The target is a WYL domain-containing protein from Sinobaca.

Target sequence: MEGILERAMEEQAPVQLVYESKSGITQRTITIYKNDTERIIAYCHSKKAVRSFRKRCILAVQPIKKRYPAVI

Starting binder sequence: SLRRKFRRVARLVERYFNRIYRILKRNGFSQAKLNFYIGAMRGIADPESKEDALDLVSALREGLEAYPGFSRRDWGVFNDFFDEFDRIMNQ

Every structure and every effect on binding described here was computed, not measured.

The first trial swapped the binder's Gly43 to Ala and Glu48 to Met, a pair predicted to be highly unfavorable to binding. Gly43 had hydrogen-bonded through its backbone to the target's Arg51, while Glu48 formed salt bridges with the target's Arg28 and Arg51. The variant could not be placed reliably, and the starting design remained the template.

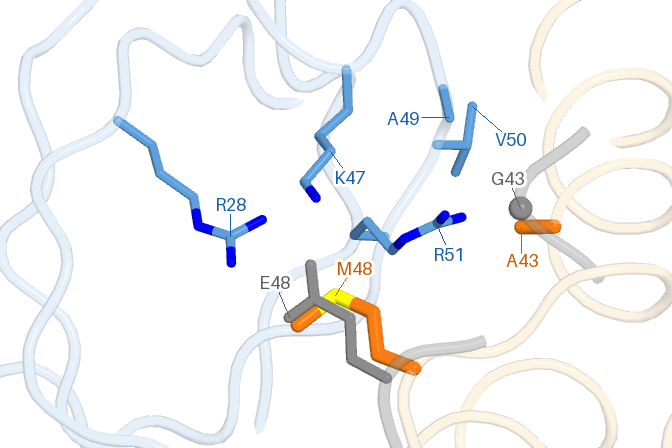
Gly43 to Ala and Glu48 to Met near the target's Arg28, Val50 and Arg51, with old side chains gray, new ones orange and target residues blue. In every panel, a dashed line is a polar contact in that particular model; the text follows the consensus of the predictions, so the two can differ.

Next came Arg42 to Tyr in the binder's second helix: a probable impairment. Arginine had hydrogen-bonded to the backbone of the target's Lys48 and rested against Ala49. Tyrosine only grazed them, suggesting that a rigid ring could not reproduce arginine's reach to the backbone.

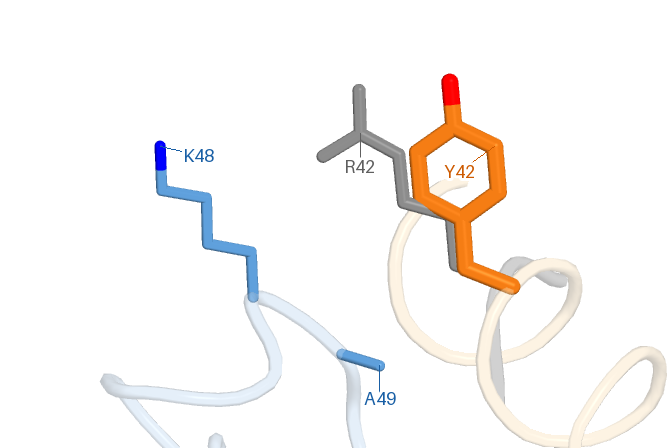
Arg42 to Tyr beside the target's Lys48 and Ala49.

When the binder took on Gly39 to Val and Asp55 to Glu, its predicted engagement was severely impaired. Gly39 had shared a backbone-to-backbone hydrogen bond with the target's Val50. Asp55 had paired with the target's Arg39 and Arg54 and hydrogen-bonded to Ser52. No dependable complex emerged; either a branched side chain at such close quarters or an overlong acid could have been responsible.

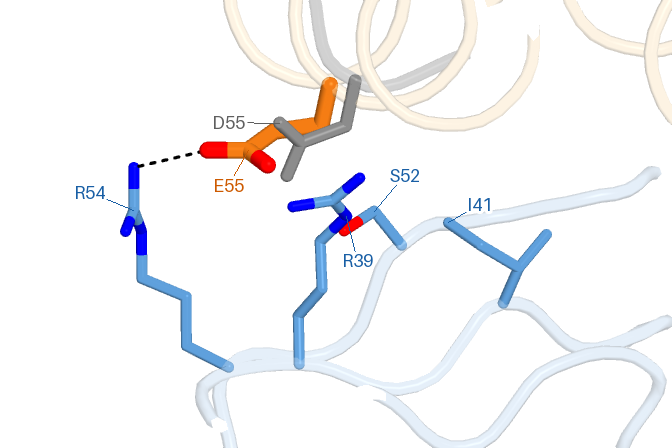
Asp55 to Glu among the target's Arg39, Ser52 and Arg54.

For Ala40 to Asp with Arg42 to Lys, the computed call was much worse, with no settled binding position. Ala40 had lain at the edge of the target's Val50, a nonpolar neighbor ill suited to a charge. Lysine kept Arg42's charge but lacked its broad hydrogen-bonding tip. Either swap might have done the damage.

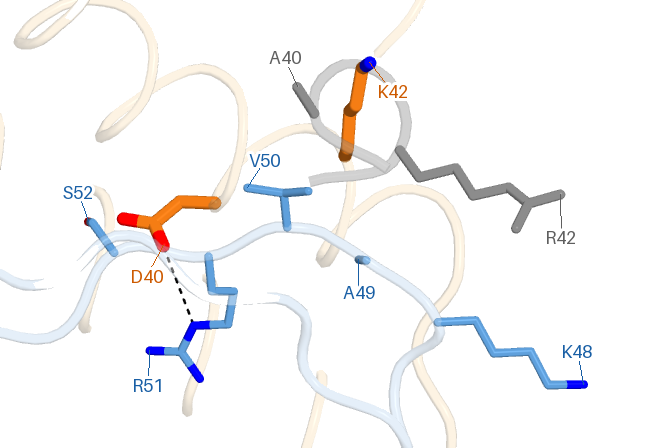
Ala40 to Asp and Arg42 to Lys near the target's Lys48, Ala49 and Val50.

With Asp52 to Arg and Asp55 to His in the binder's third helix, the target was predicted to be engaged far worse than by the template. Both aspartates had hydrogen-bonded to the target's Ser52, in an arginine-rich patch. The binding position became uncertain, plausibly because the pair removed negative charge and added positive charge there.

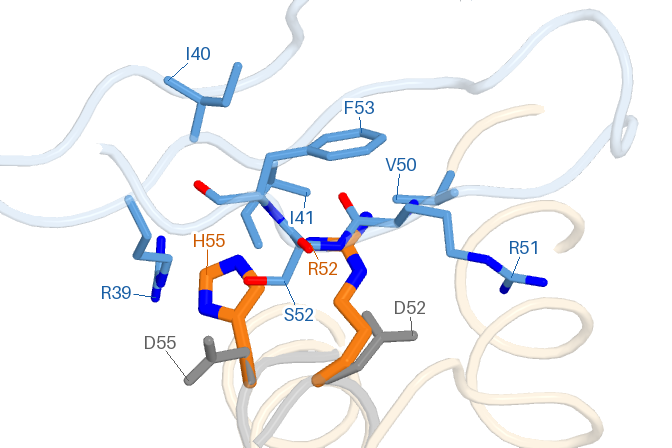
Asp52 to Arg and Asp55 to His, laid onto the template's pose, near the target's Arg39, Arg51 and Ser52.

Swapping Asn35 to Met and Gly43 to Asp seemed to diminish predicted affinity sharply, leaving no trustworthy complex. Asn35 had only brushed the target's Tyr33. As in the first trial, a side chain at binder position 43 may have obstructed the backbone's approach to the target's Arg51, though neither trial tested that alone.

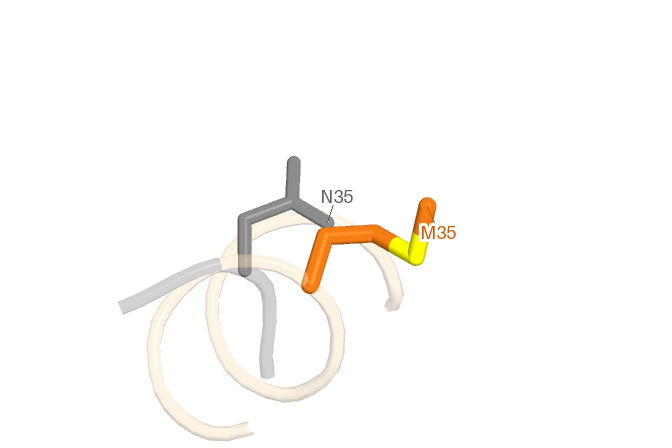
Asn35 to Met, laid onto the template's pose, with no target residue close enough to draw.

Glu51 to Asp and Leu56 to Met, placed in the template, were predicted to be very unfavorable. Glu51 had formed salt bridges with the target's Arg54 and Arg56, and Leu56 had nestled against Val50 and Arg51. Both swaps were conservative, yet the variant found no convincing position. A shorter acid or a differently shaped hydrophobe may have spoiled the fit.

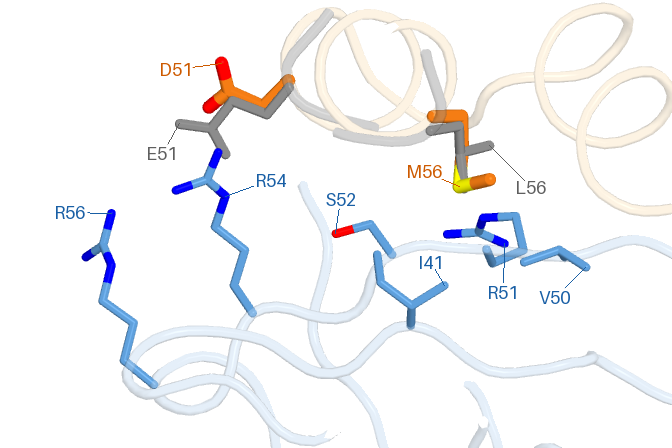
Glu51 to Asp and Leu56 to Met near the target's Val50, Arg51, Arg54 and Arg56.

Then came Glu51 to Gln with Asp52 to Gln: a probable wash. Gln51 gave up the salt bridges, while Gln52 kept the hydrogen bond to the target's Ser52 backbone and gained contact with Arg51 and Ser52. The binder's Asp46 lost its backbone hydrogen bond to Arg51. Gains and losses may have canceled, and the template stayed unchanged.

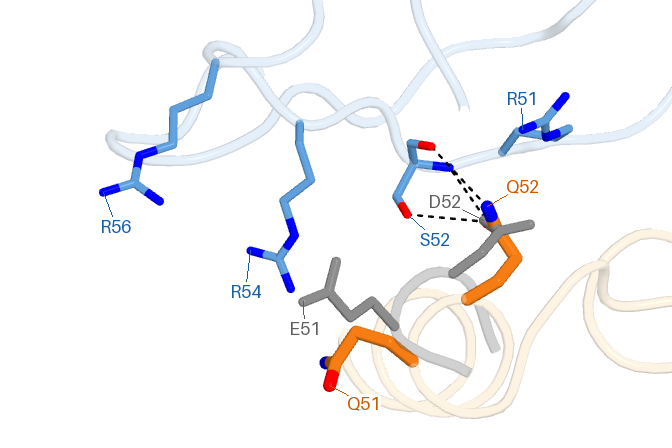
Glu51 to Gln and Asp52 to Gln near the target's Arg51, Ser52, Arg54 and Arg56.

Once the binder took on Glu48 to Trp and Glu62 to Trp, its predicted engagement was enhanced. In the binder's loop, Trp48 traded salt bridges for packing against the target's Arg28, Arg51 and Phe53. Trp62 likewise lay against the target's Lys34 instead of pairing with its charge. Arginine and lysine offer long nonpolar stems that a broad ring can cover, which may explain the gain. The binder's Ala32 and Ala40 also gained contact with the target's Ile72 and Val50, respectively. This variant became the template.

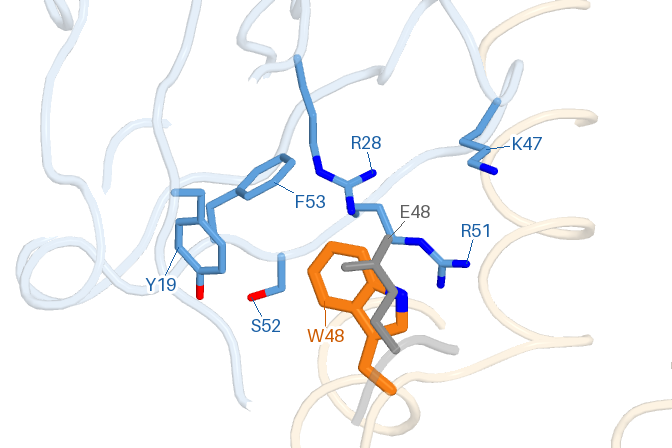
Glu48 to Trp among the target's Arg28, Arg51 and Phe53.

For Asp52 to Glu, the computed call was far better. In the new template, Asp52 had formed a salt bridge with the target's Arg51. Glutamate kept it while also hydrogen-bonding to the Ser52 backbone and lying against that residue, so its extra carbon apparently let it serve both neighbors. The gain came even though Arg51 lost its hydrogen bond with the binder's Gly43 and its salt bridge with Asp46. Glu52 joined both tryptophans in the template.

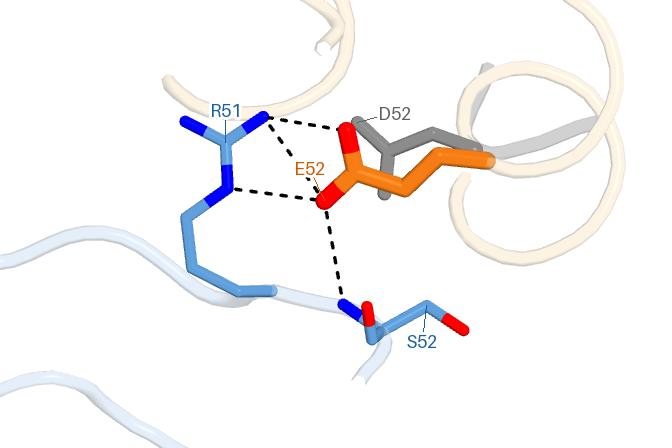
Asp52 to Glu beside the target's Arg51 and Ser52.

With Trp48 to Met in place, predicted binding was far worse than the template's. Tryptophan had covered the target's Arg28, Arg51 and Phe53, whereas methionine only skimmed Arg51 and Ser52. The binder's Glu52 also lost its salt bridge to Arg51. Being hydrophobic was apparently not enough without the ring's breadth.

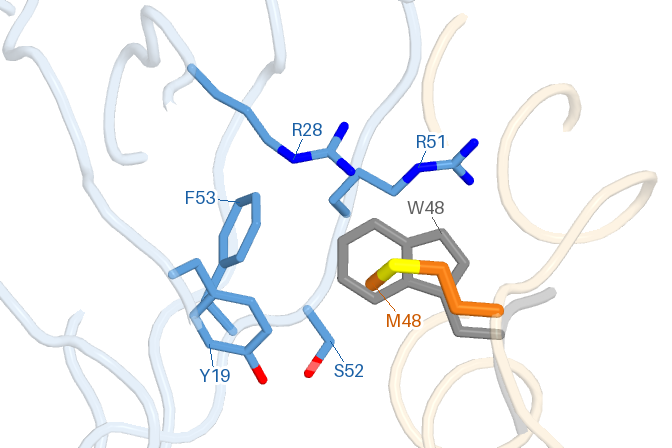
Trp48 to Met near the target's Arg28, Arg51 and Phe53.

Trp62 to Asp seemed to diminish predicted affinity. Aspartate formed a salt bridge with the target's Lys34 but gave up tryptophan's packing against it. A charge pair must compete with water, so covering this lysine may have been worth more than matching its charge.

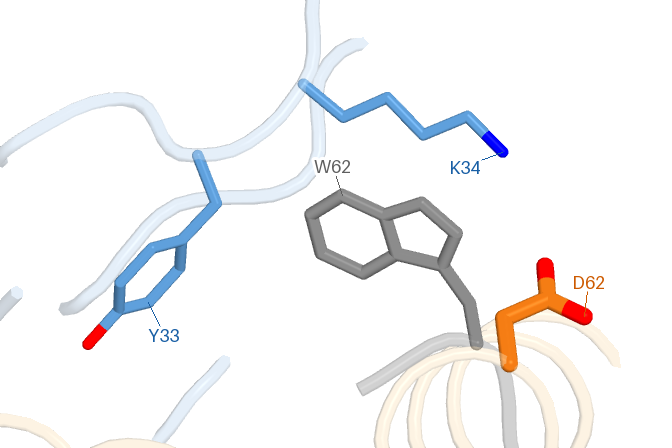
Trp62 to Asp beside the target's Tyr33 and Lys34.

Gly43 to Pro, placed in the template, was predicted to be strongly unfavorable, and the complex could not be modelled with confidence. Glycine had lightly touched the target's Ala49, Val50 and Arg51. Proline adds bulk and disrupts helices, and either could have mattered. Together with the alanine and aspartate variants, this suggested little room for a side chain.

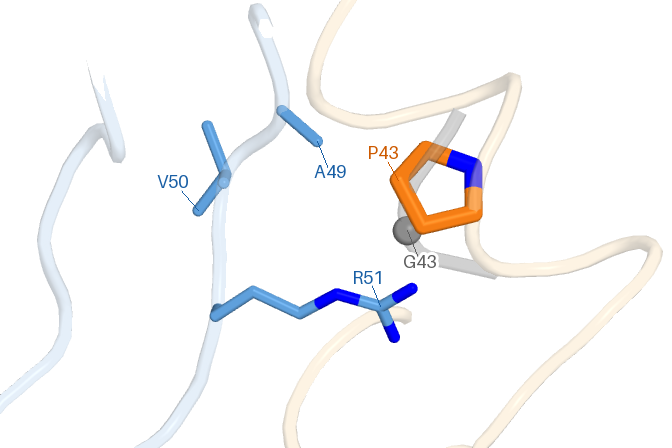
Gly43 to Pro facing the target's Ala49, Val50 and Arg51.

Next was Glu52 to Met: probably a severe impairment. Methionine could supply neither the salt bridge to the target's Arg51 nor the hydrogen bond to Ser52. It touched Val50 instead, with the binder in a different pose, suggesting that those polar links had helped set the orientation.

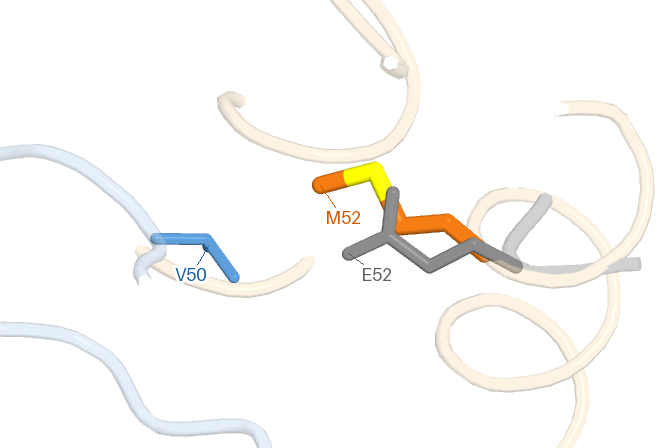
Glu52 to Met near the target's Val50, with the old binder laid onto the new pose.

When the binder took on Ala32 to Val and Arg42 to His, its predicted engagement was impaired. Ala32 had fitted against the target's Ala70, Val71 and Ile72, but the larger valine made no lasting contact. His42 kept the hydrogen bond to the target's Lys48 backbone and the contact with Ala49, but no longer lay along Lys48. Either loss could have contributed.

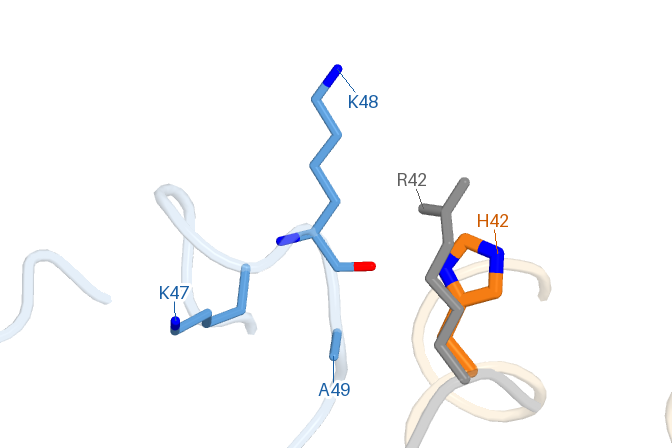
Arg42 to His beside the target's Lys47, Lys48 and Ala49.

For Trp48 to Glu with Glu52 to Trp, the computed call was much worse. Glu48 held no consistent target contact, and Trp52 leaned on the target's Arg51 and Ser52 without glutamate's polar bonds. The binder shifted, losing contacts made by its Ala40, Arg42 and Asp46. The ring and the acid were apparently not interchangeable.

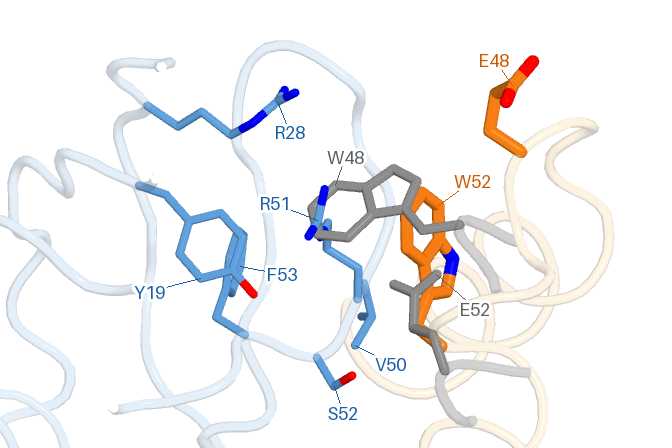
Trp48 to Glu and Glu52 to Trp near the target's Arg28, Arg51, Ser52 and Phe53.

With Glu52 to Gln in place, the target was predicted to be engaged far worse, with no reliable binding position. Glutamine matches glutamate's length but cannot form its salt bridge with the target's Arg51, pointing to a need for charge in this template. Gln52 had been tolerated earlier, but in a different background, alongside another swap and in comparison with aspartate.

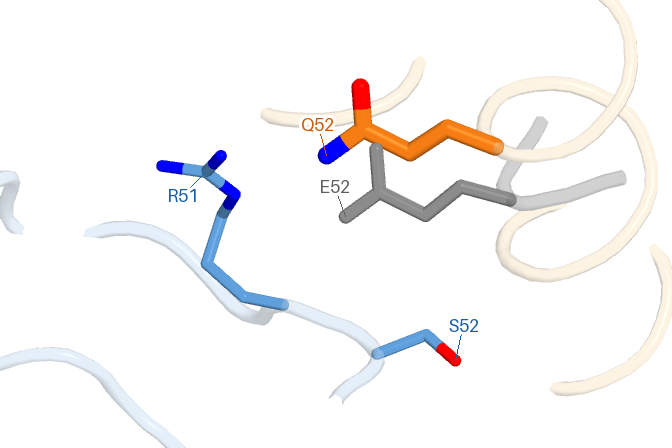
Glu52 to Gln beside the target's Arg51 and Ser52.

Ala40 to Glu with Pro47 to Tyr seemed to cut predicted affinity steeply, leaving the binder's placement unresolved. Ala40 had sat against the target's Val50, while Pro47 had minimal contact with Arg51. An acid may again have clashed with the valine's nonpolar surroundings, or losing proline may have reshaped the loop carrying Trp48.

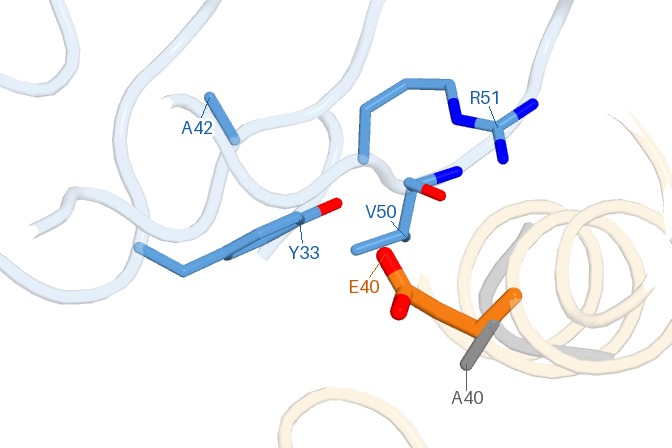
Ala40 to Glu, laid onto the template's pose, near the target's Tyr33, Val50 and Arg51.

Trp62 to Glu and Tyr67 to His, placed in the template, were predicted to be very unfavorable. Glu62 restored the original salt bridge to the target's Lys34 at the expense of packing, much as aspartate had. Neither residue at binder position 67 made sustained target contact, so the contacts did not explain why this loss was larger.

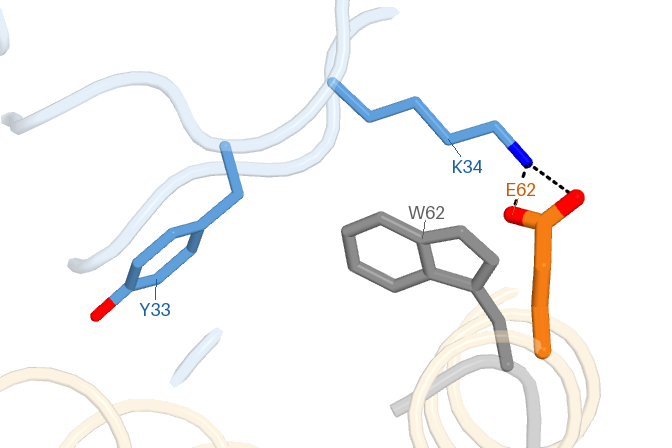
Trp62 to Glu beside the target's Tyr33 and Lys34.

The best design carried Glu48 to Trp, Asp52 to Glu and Glu62 to Trp. It was predicted to bind far better than the starting design, with a confidently modelled interface.

Final binder sequence: SLRRKFRRVARLVERYFNRIYRILKRNGFSQAKLNFYIGAMRGIADPWSKEEALDLVSALRWGLEAYPGFSRRDWGVFNDFFDEFDRIMNQ

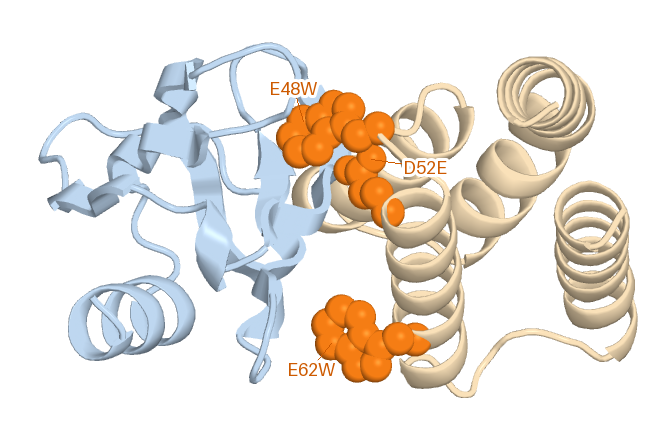
The whole final complex, with the target pale blue, the binder pale orange and the side chains that differ from the start as orange spheres.

The predictions favor a binder that grips the target's strand from Lys48 to Arg54 and covers the neighboring basic side chains. They favor tryptophan at binder position 48, over the target's Arg28, Arg51 and Phe53, and at 62, against Lys34. Position 52 is best served by glutamate, with both the charge for the target's Arg51 and the reach for Ser52. Arginine at 42 suits the target's Lys48 backbone, and glycine at 43 allows a close approach.

On the weaker evidence of paired swaps, they also favor keeping the binder's Ala32, Gly39 and Ala40 small, Asp55 between the target's Arg39 and Arg54, and Leu56 against Val50. They argue against bulk or charge where the second helix meets the strand, against neutralizing Glu52, and against assuming that every basic residue on the target is best met with an acid.